Engineer: This site on a bacterial NADPH-flavin oxidoreductase mixes exposed backbone and hydrophobic side chains with charges of both signs. How does an 87-residue minibinder satisfy all of them?

The target is MLKTLIQNNRSYRRFYQDVPITREQLREWVDLARLSASAANRQPLKFALSAEPERNARIFACLGWAAYLPEWGGPAEGERPAAYIVILKDRQISANADVDSGIAAQSILLGAVEAGFGGCILASVDRKTLRTELALPDHLEILLVIALGKPRETVVIEPVGEDGDIRYWRDAEGVHHVPKRALDALIFSA

The starting binder is MVEVKVEEYPKYDIVEIKKGKRVVRLVVEYDKKRDIYFVYLAEKTEKDIIINVDGRELSDIPTPDDPGVPLSKEELEELIEKVKELV

Folding the sequences together gives this model.
């Protein structure tokens, strides 16, 4: 079961935008992040939630998408995320929360996948504009944006080829390909 | 005085731009197929150093979606000059 959730937890970038995600669902996924490990149990993260179409559109305008696909400007209207969770650091609690944010993002995404949704972790963000949109106080720093929705694309894992190229790519049918290194290549045997 | 130093590795370079104790370290990966340089921060900068490229803030937290900001050679050179002014 867990391995299946991991395999299905792909970075999805196109969604059925008219399939809603509710604020209650977002809260349930943040609860998984809340229960996850935190450095020295500091729990420095805060989360801003968006499930309303007008606010979603303003958040979307702040985002950059899929740098390995430079001709693609992100999902078109109708394929955009149905919701966002913005992961914030409270600098009054901790100076660094980068590891925390990765753990939290994975917990949120696995919760979404279990519920039949999916998402993508975005760090390419117009943080100044988004800060204003969210009316953030000075002590809250934007770390990551989690885009969420019902996936409208096929993403496949494949072995890294002989050329060693690990970059994701999209084929003529629109299938997204993610090369993965062999397990034995990742295990150090001193 | 602003110092620029390049550390070369098989899959990427680190471009270090330094003035006294203020430092920015850029990771630069060249994609030969696309003739594109992907750039991100090797580590978090001081809070008063914010580097924006085409409305995107450079990050020290690469994600599955974002291997770095894609730049042409000319854009990379412009970025380095901009960072020299920020340190």
């Amino acid at each position: 079961m867990l391995k299946t959730l991991i395999q299905n937890n792909r970075s999805y970038r196109r969604f059925y935008q008219d399939v809603p995600i509710t604020r209650e669902q977002l809260r349930e996924w943040v609860d998984l992040a809340r229960l996850s490990a935190s450095a020295a149990n500091r729990q420095p993260l805060k989360f801003a939630l968006s499930a309303e179409p007008e606010r979603n559109a303003r958040i979307f305008a702040c985002l950059g998408w899929a740098a390995y696909l430079p001709e693609w400007g992100g999902p078109a209207e109708g394929e955009r995320p149905a919701a966002y969770i913005v992961i914030l650091k409270d600098r009054q609690i901790s100076a660094n929360a980068d590891v925390d944010s990765g753990i939290a993002a994975q917990s949120i995404l696995l919760g979404a996948v279990e519920a039949g949704f999916g998402g993508c972790i975005l760090a390419s963000v117009d943080r100044k504009t988004l800060r204003t949109e969210l009316a953030l106080p000075d002590h809250l720093e934007i770390l990551l944006v989690i885009a969420l929705g019902k996936p409208r694309e096929t993403v496949v894992i494949e072995p890294v080829g002989e050329d060693g190229d690990i970059r994701y790519w999209r084929d003529a049918e629109g299938v997204h390909h993610v090369p993965k290194r062999a397990l034995d290549a990742l295990i150090f045997s001193a | 005085m602003v110092e620029v130093k390049v550390e070369e590795y098989p899959k990427y370079d680190i471009v270090e731009i330094k003035k006294g104790k203020r430092v920015v370290r850029l990771v630069v990966e060249y994609d030969k197929k696309r003739d594109i340089y992907f750039v991100y921060l090797a580590e978090k900068t001081e809070k008063d150093i914010i580097i924006n490229v085409d409305g995107r803030e450079l990050s020290d937290i690469p994600t599955p979606d974002d291997p770095g900001v894609p730049l042409s050679k000319e854009e990379l050179e412009e970025l380095i000059e901009k960072v020299k002014e920020l340190v």

Analyst: We can follow binder mutations one step at a time, each against the running best. Nothing is measured in a lab: every structure and every outcome is computed.

Engineer: What does R34L, in a loop, do?

Analyst: It scores level with the start, which remains the running best. Arginine hydrogen-bonds to the backbone of target Y68 but lies near the like-charged R167. Leucine rests on target P70 instead, so the losses and gains may cancel.

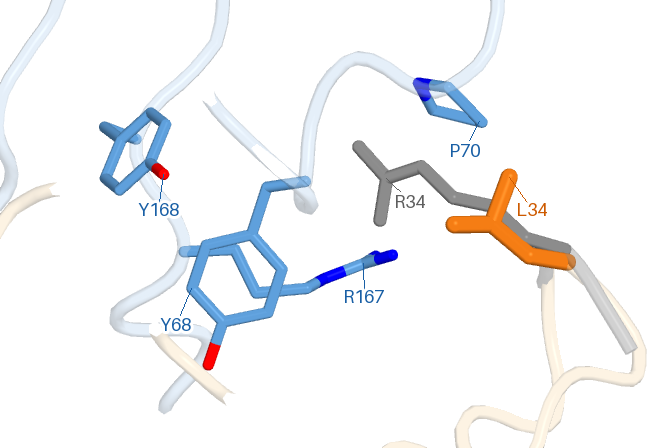
R34L near target Y68, P70 and R167, with the old side chain gray, the new one orange and target residues blue. In every panel, a dashed line is a polar contact in that particular model; a bond that most other predictions lack is treated as absent in the text.

Engineer: And the loop mutation D65Y?

Analyst: The modelled interface deteriorates. Aspartate forms a salt bridge with target R13, hydrogen-bonds to the A66 backbone and touches L122. With tyrosine there is no reliable placement of the binder, suggesting that this spot needs a compact acid.

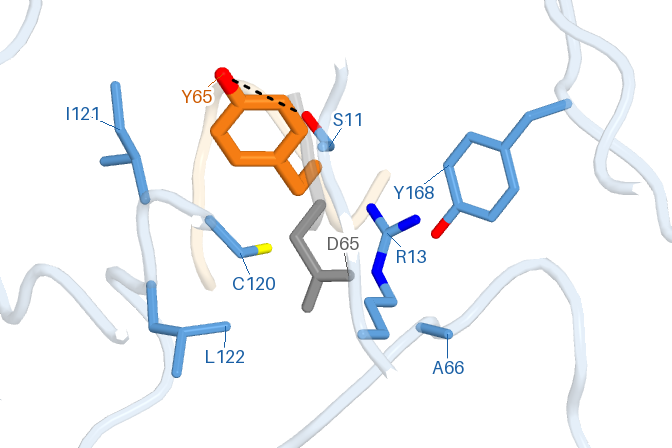
D65Y with target R13, A66, L122 and Y168.

Engineer: What about K73L, in the first helix?

Analyst: Predicted binding is essentially unchanged. Neither side chain keeps a lasting contact with the target, which probably explains the indifference.

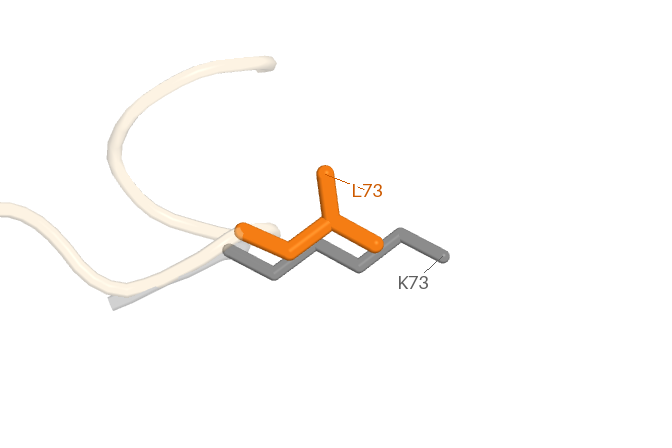
K73L, with no target residue near enough to draw.

Engineer: How does D66M fare, back in the loop?

Analyst: It scores about the same. Aspartate only grazes target A67, A123 and S124, whereas methionine settles against A67 and S124. The added contact brings no evident benefit and is not kept.

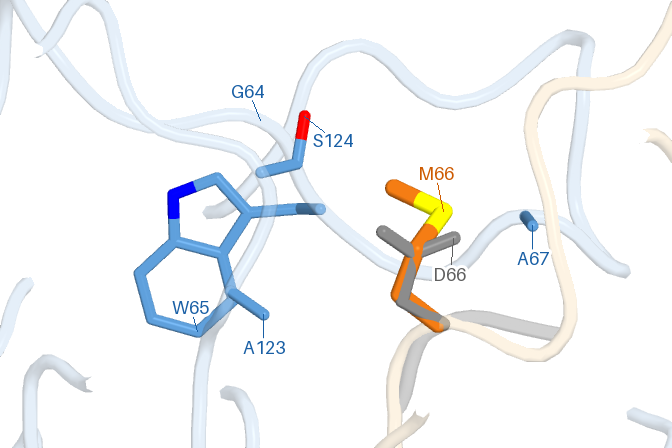
D66M beside target A67, A123 and S124.

Engineer: And F38L, on the fourth strand?

Analyst: The modelled interface holds steady. Phenylalanine covers target A67 and Y68, while leucine retains only Y68. Elsewhere, binder K47 gains a salt bridge to target E141. The ring seems dispensable here, but the start remains the running best.

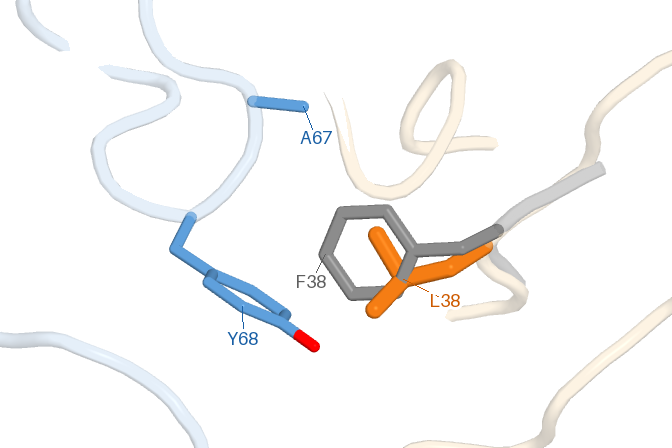
F38L with target A67 and Y68.

Engineer: What happens with P64M, in the loop?

Analyst: It is predicted to impair binding. Proline lies against target I121, and the methionine variant has no dependable pose. A longer hydrophobic side chain apparently cannot stand in for it.

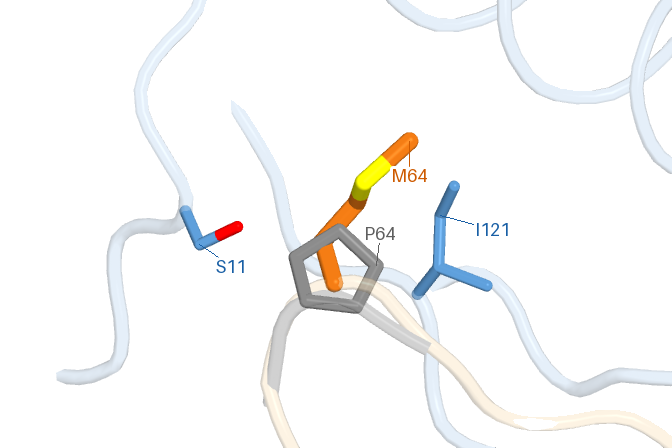
P64M near target S11 and I121.

Engineer: And P67V, further along?

Analyst: That scores below the running best. Proline sits on target A67 and Y68, but with valine the docking becomes uncertain. Proline's ring restricts the backbone and may hold the loop in a fitting shape.

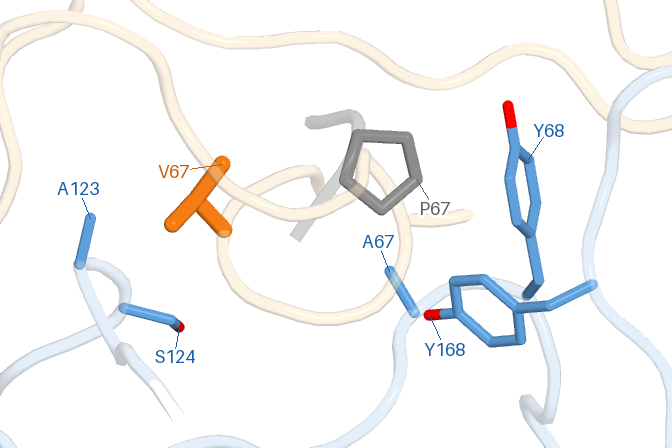
P67V laid onto the earlier design's pose, with target A67, Y68 and Y168.

Engineer: Does I36V, on the fourth strand, matter?

Analyst: It makes no appreciable difference to the prediction. Isoleucine reaches target P70, and the shorter valine loses that contact, so it seems to contribute little. I36 stays.

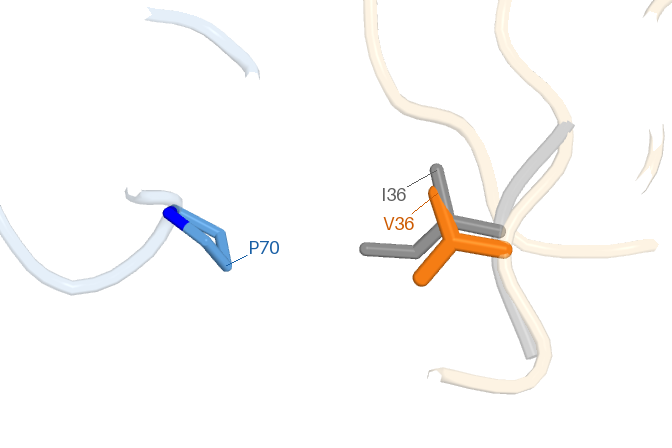
I36V with target P70.

Engineer: What does P64E do?

Analyst: The modelled interface improves greatly, making this the running best. Proline's packing on target I121 gives way to a hydrogen bond from glutamate to target S11. Binder K47 and R56 also gain packing on target R91 and S124. Since methionine fares poorly here, the polar, charged tip probably matters more than length.

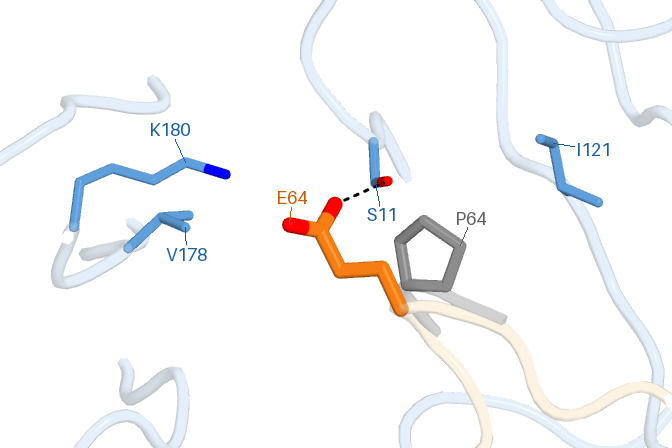
P64E among target S11, I121, V178 and K180.

Engineer: What if that charge is reversed, with E64K?

Analyst: It scores far below the running best. Glutamate accepts a hydrogen bond from target S11, which lysine's charged tip cannot do, and the variant has no trustworthy pose. Nearby target R10 and K180 plausibly welcome an acid and repel a base. E64 stays.

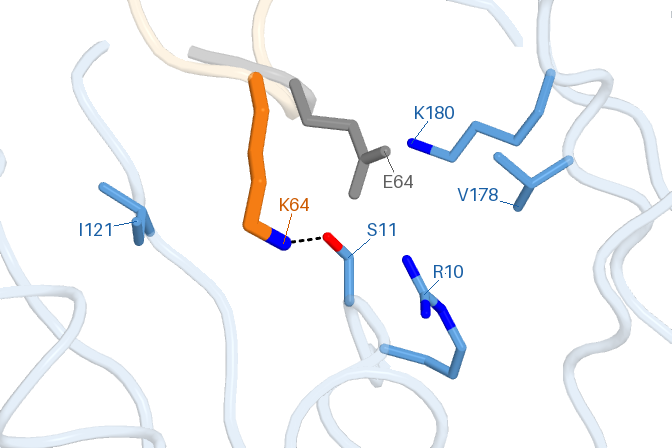
E64K with target R10, S11 and K180.

Engineer: And D60L, in the same loop?

Analyst: It is predicted to impair binding severely. Aspartate sits near target D98, an apparent repulsion, yet leucine leaves the binder's position unresolved. The contacts do not explain this, though aspartate might support the loop's shape.

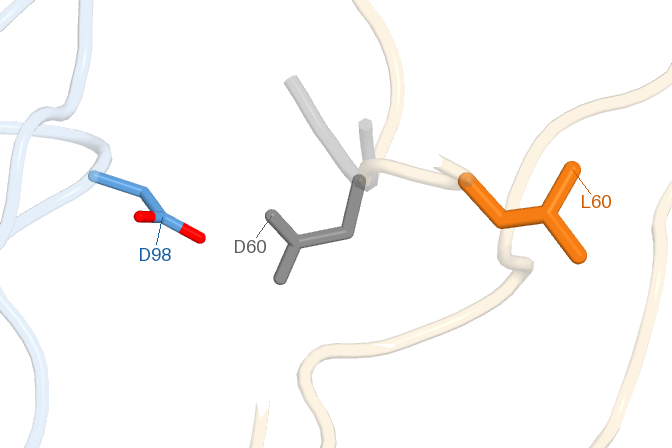
D60L laid onto the earlier design's pose, with target D98.

Engineer: How about shortening a loop acid, with E57D?

Analyst: The modelled interface deteriorates. Both residues pair backbone to backbone with target V125 and lean on R127, and aspartate adds a hydrogen bond to the R127 backbone. However, binder R34 loses its bond to target Y68. The shorter side chain may shift the binder, but the cause is unclear.

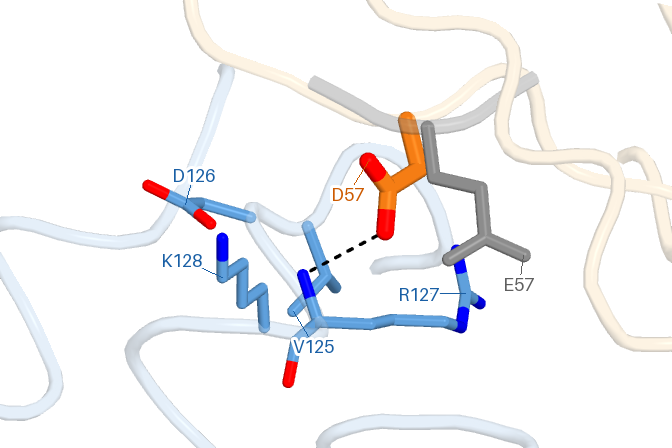
E57D beside target V125, D126 and R127.

Engineer: What about F38I?

Analyst: This scores far below the running best. Phenylalanine's contacts with target A67 and Y68 disappear, and isoleucine makes no stable replacement. Leucine reaches Y68 and is tolerated, albeit in the starting design, so branching next to the backbone may leave isoleucine poorly shaped for this patch.

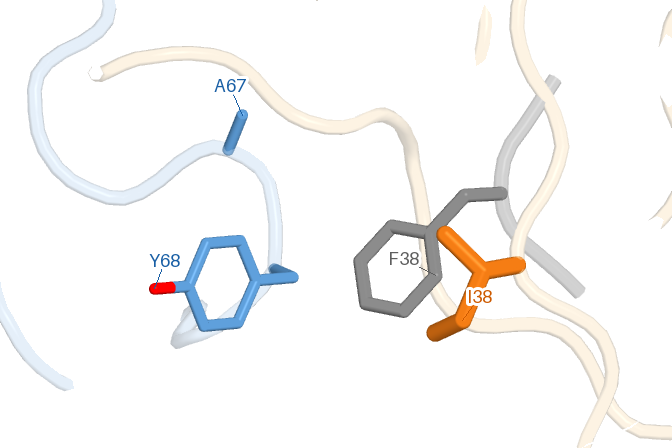
F38I with target A67 and Y68.

Engineer: And the loop mutation R56L?

Analyst: It is predicted to improve binding and is carried forward. Arginine hydrogen-bonds to the backbone of target L63 and touches G64, S124 and V125. Leucine lies against V125 and D126, while binder D66 loses its hold on target S124. A compact nonpolar group may suit the V125 surface better than a flexible charge that is costly to strip of water.

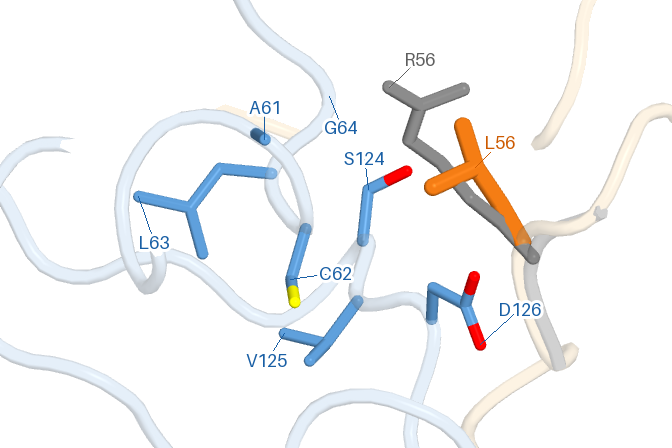
R56L among target L63, G64, S124, V125 and D126.

Engineer: What does D31W do, on the third strand?

Analyst: It scores above the running best and takes its place. Aspartate forms a salt bridge with target R167, whereas tryptophan packs against both R167 and Y68. Binder K33 loses its salt bridges to target D163 and D165, and binder R34 gains one to E71. A broad ring can stack with arginine and tyrosine, which may outweigh the lost charge pairs.

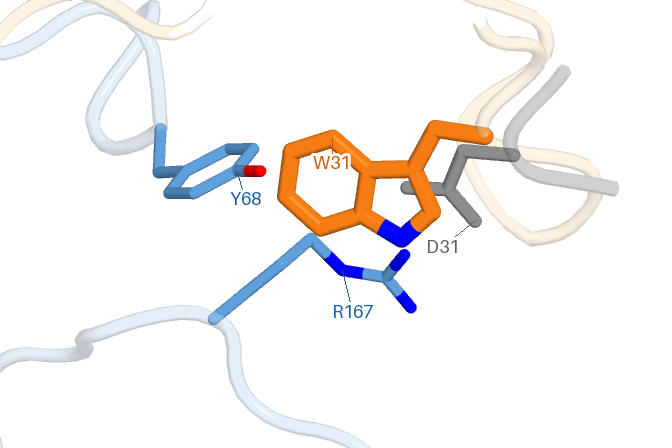
D31W with target Y68 and R167.

Engineer: And K11L, in an early loop?

Analyst: The modelled interface is about as good as before. Neither residue engages the target consistently. A salt bridge appears between binder E29 and target R167 without evident benefit, and K11 stays.

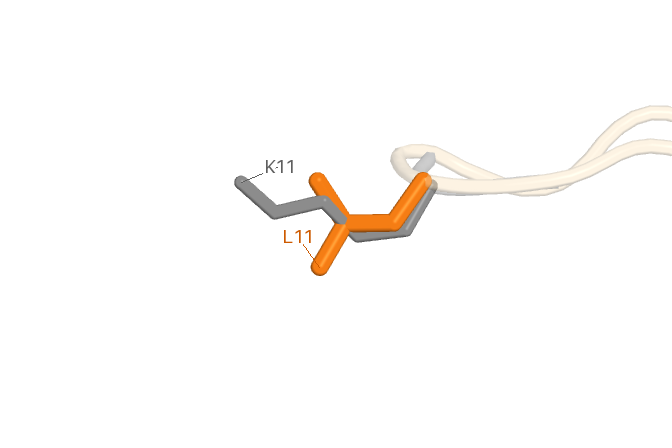
K11L, with no target residue within drawing range.

Engineer: Which design comes out best overall?

Analyst: The one carrying P64E, R56L and D31W. It scores far above the start, and its interface is predicted with confidence.

Its sequence is MVEVKVEEYPKYDIVEIKKGKRVVRLVVEYWKKRDIYFVYLAEKTEKDIIINVDGLELSDIPTEDDPGVPLSKEELEELIEKVKELV

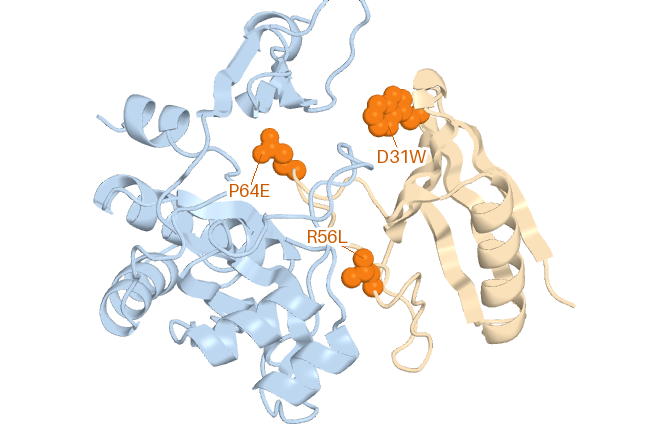
The final complex, target pale blue and binder pale orange, with side chains that differ from the start as orange spheres.

Engineer: So what does this target want from a binder?

Analyst: The predictions favor an interface built around the binder loop from 56 to 67. It needs acids at 64 and 65, facing target S11 and R13, and does well with leucine at 56 against target V125. Binder E57, D60 and P67 are best retained, while binder I61 and T63 supply contacts whose importance is untested. Around target Y68, the predictions favor tryptophan at binder 31, which also reaches target R167, and phenylalanine or possibly leucine at 38.

They disfavor lysine or methionine at 64, tyrosine at 65, valine at 67, aspartate at 57 and isoleucine at 38. They also caution against removing a charge just because it looks repulsive, as with D60L, and show no gain from leucines placed away from the interface.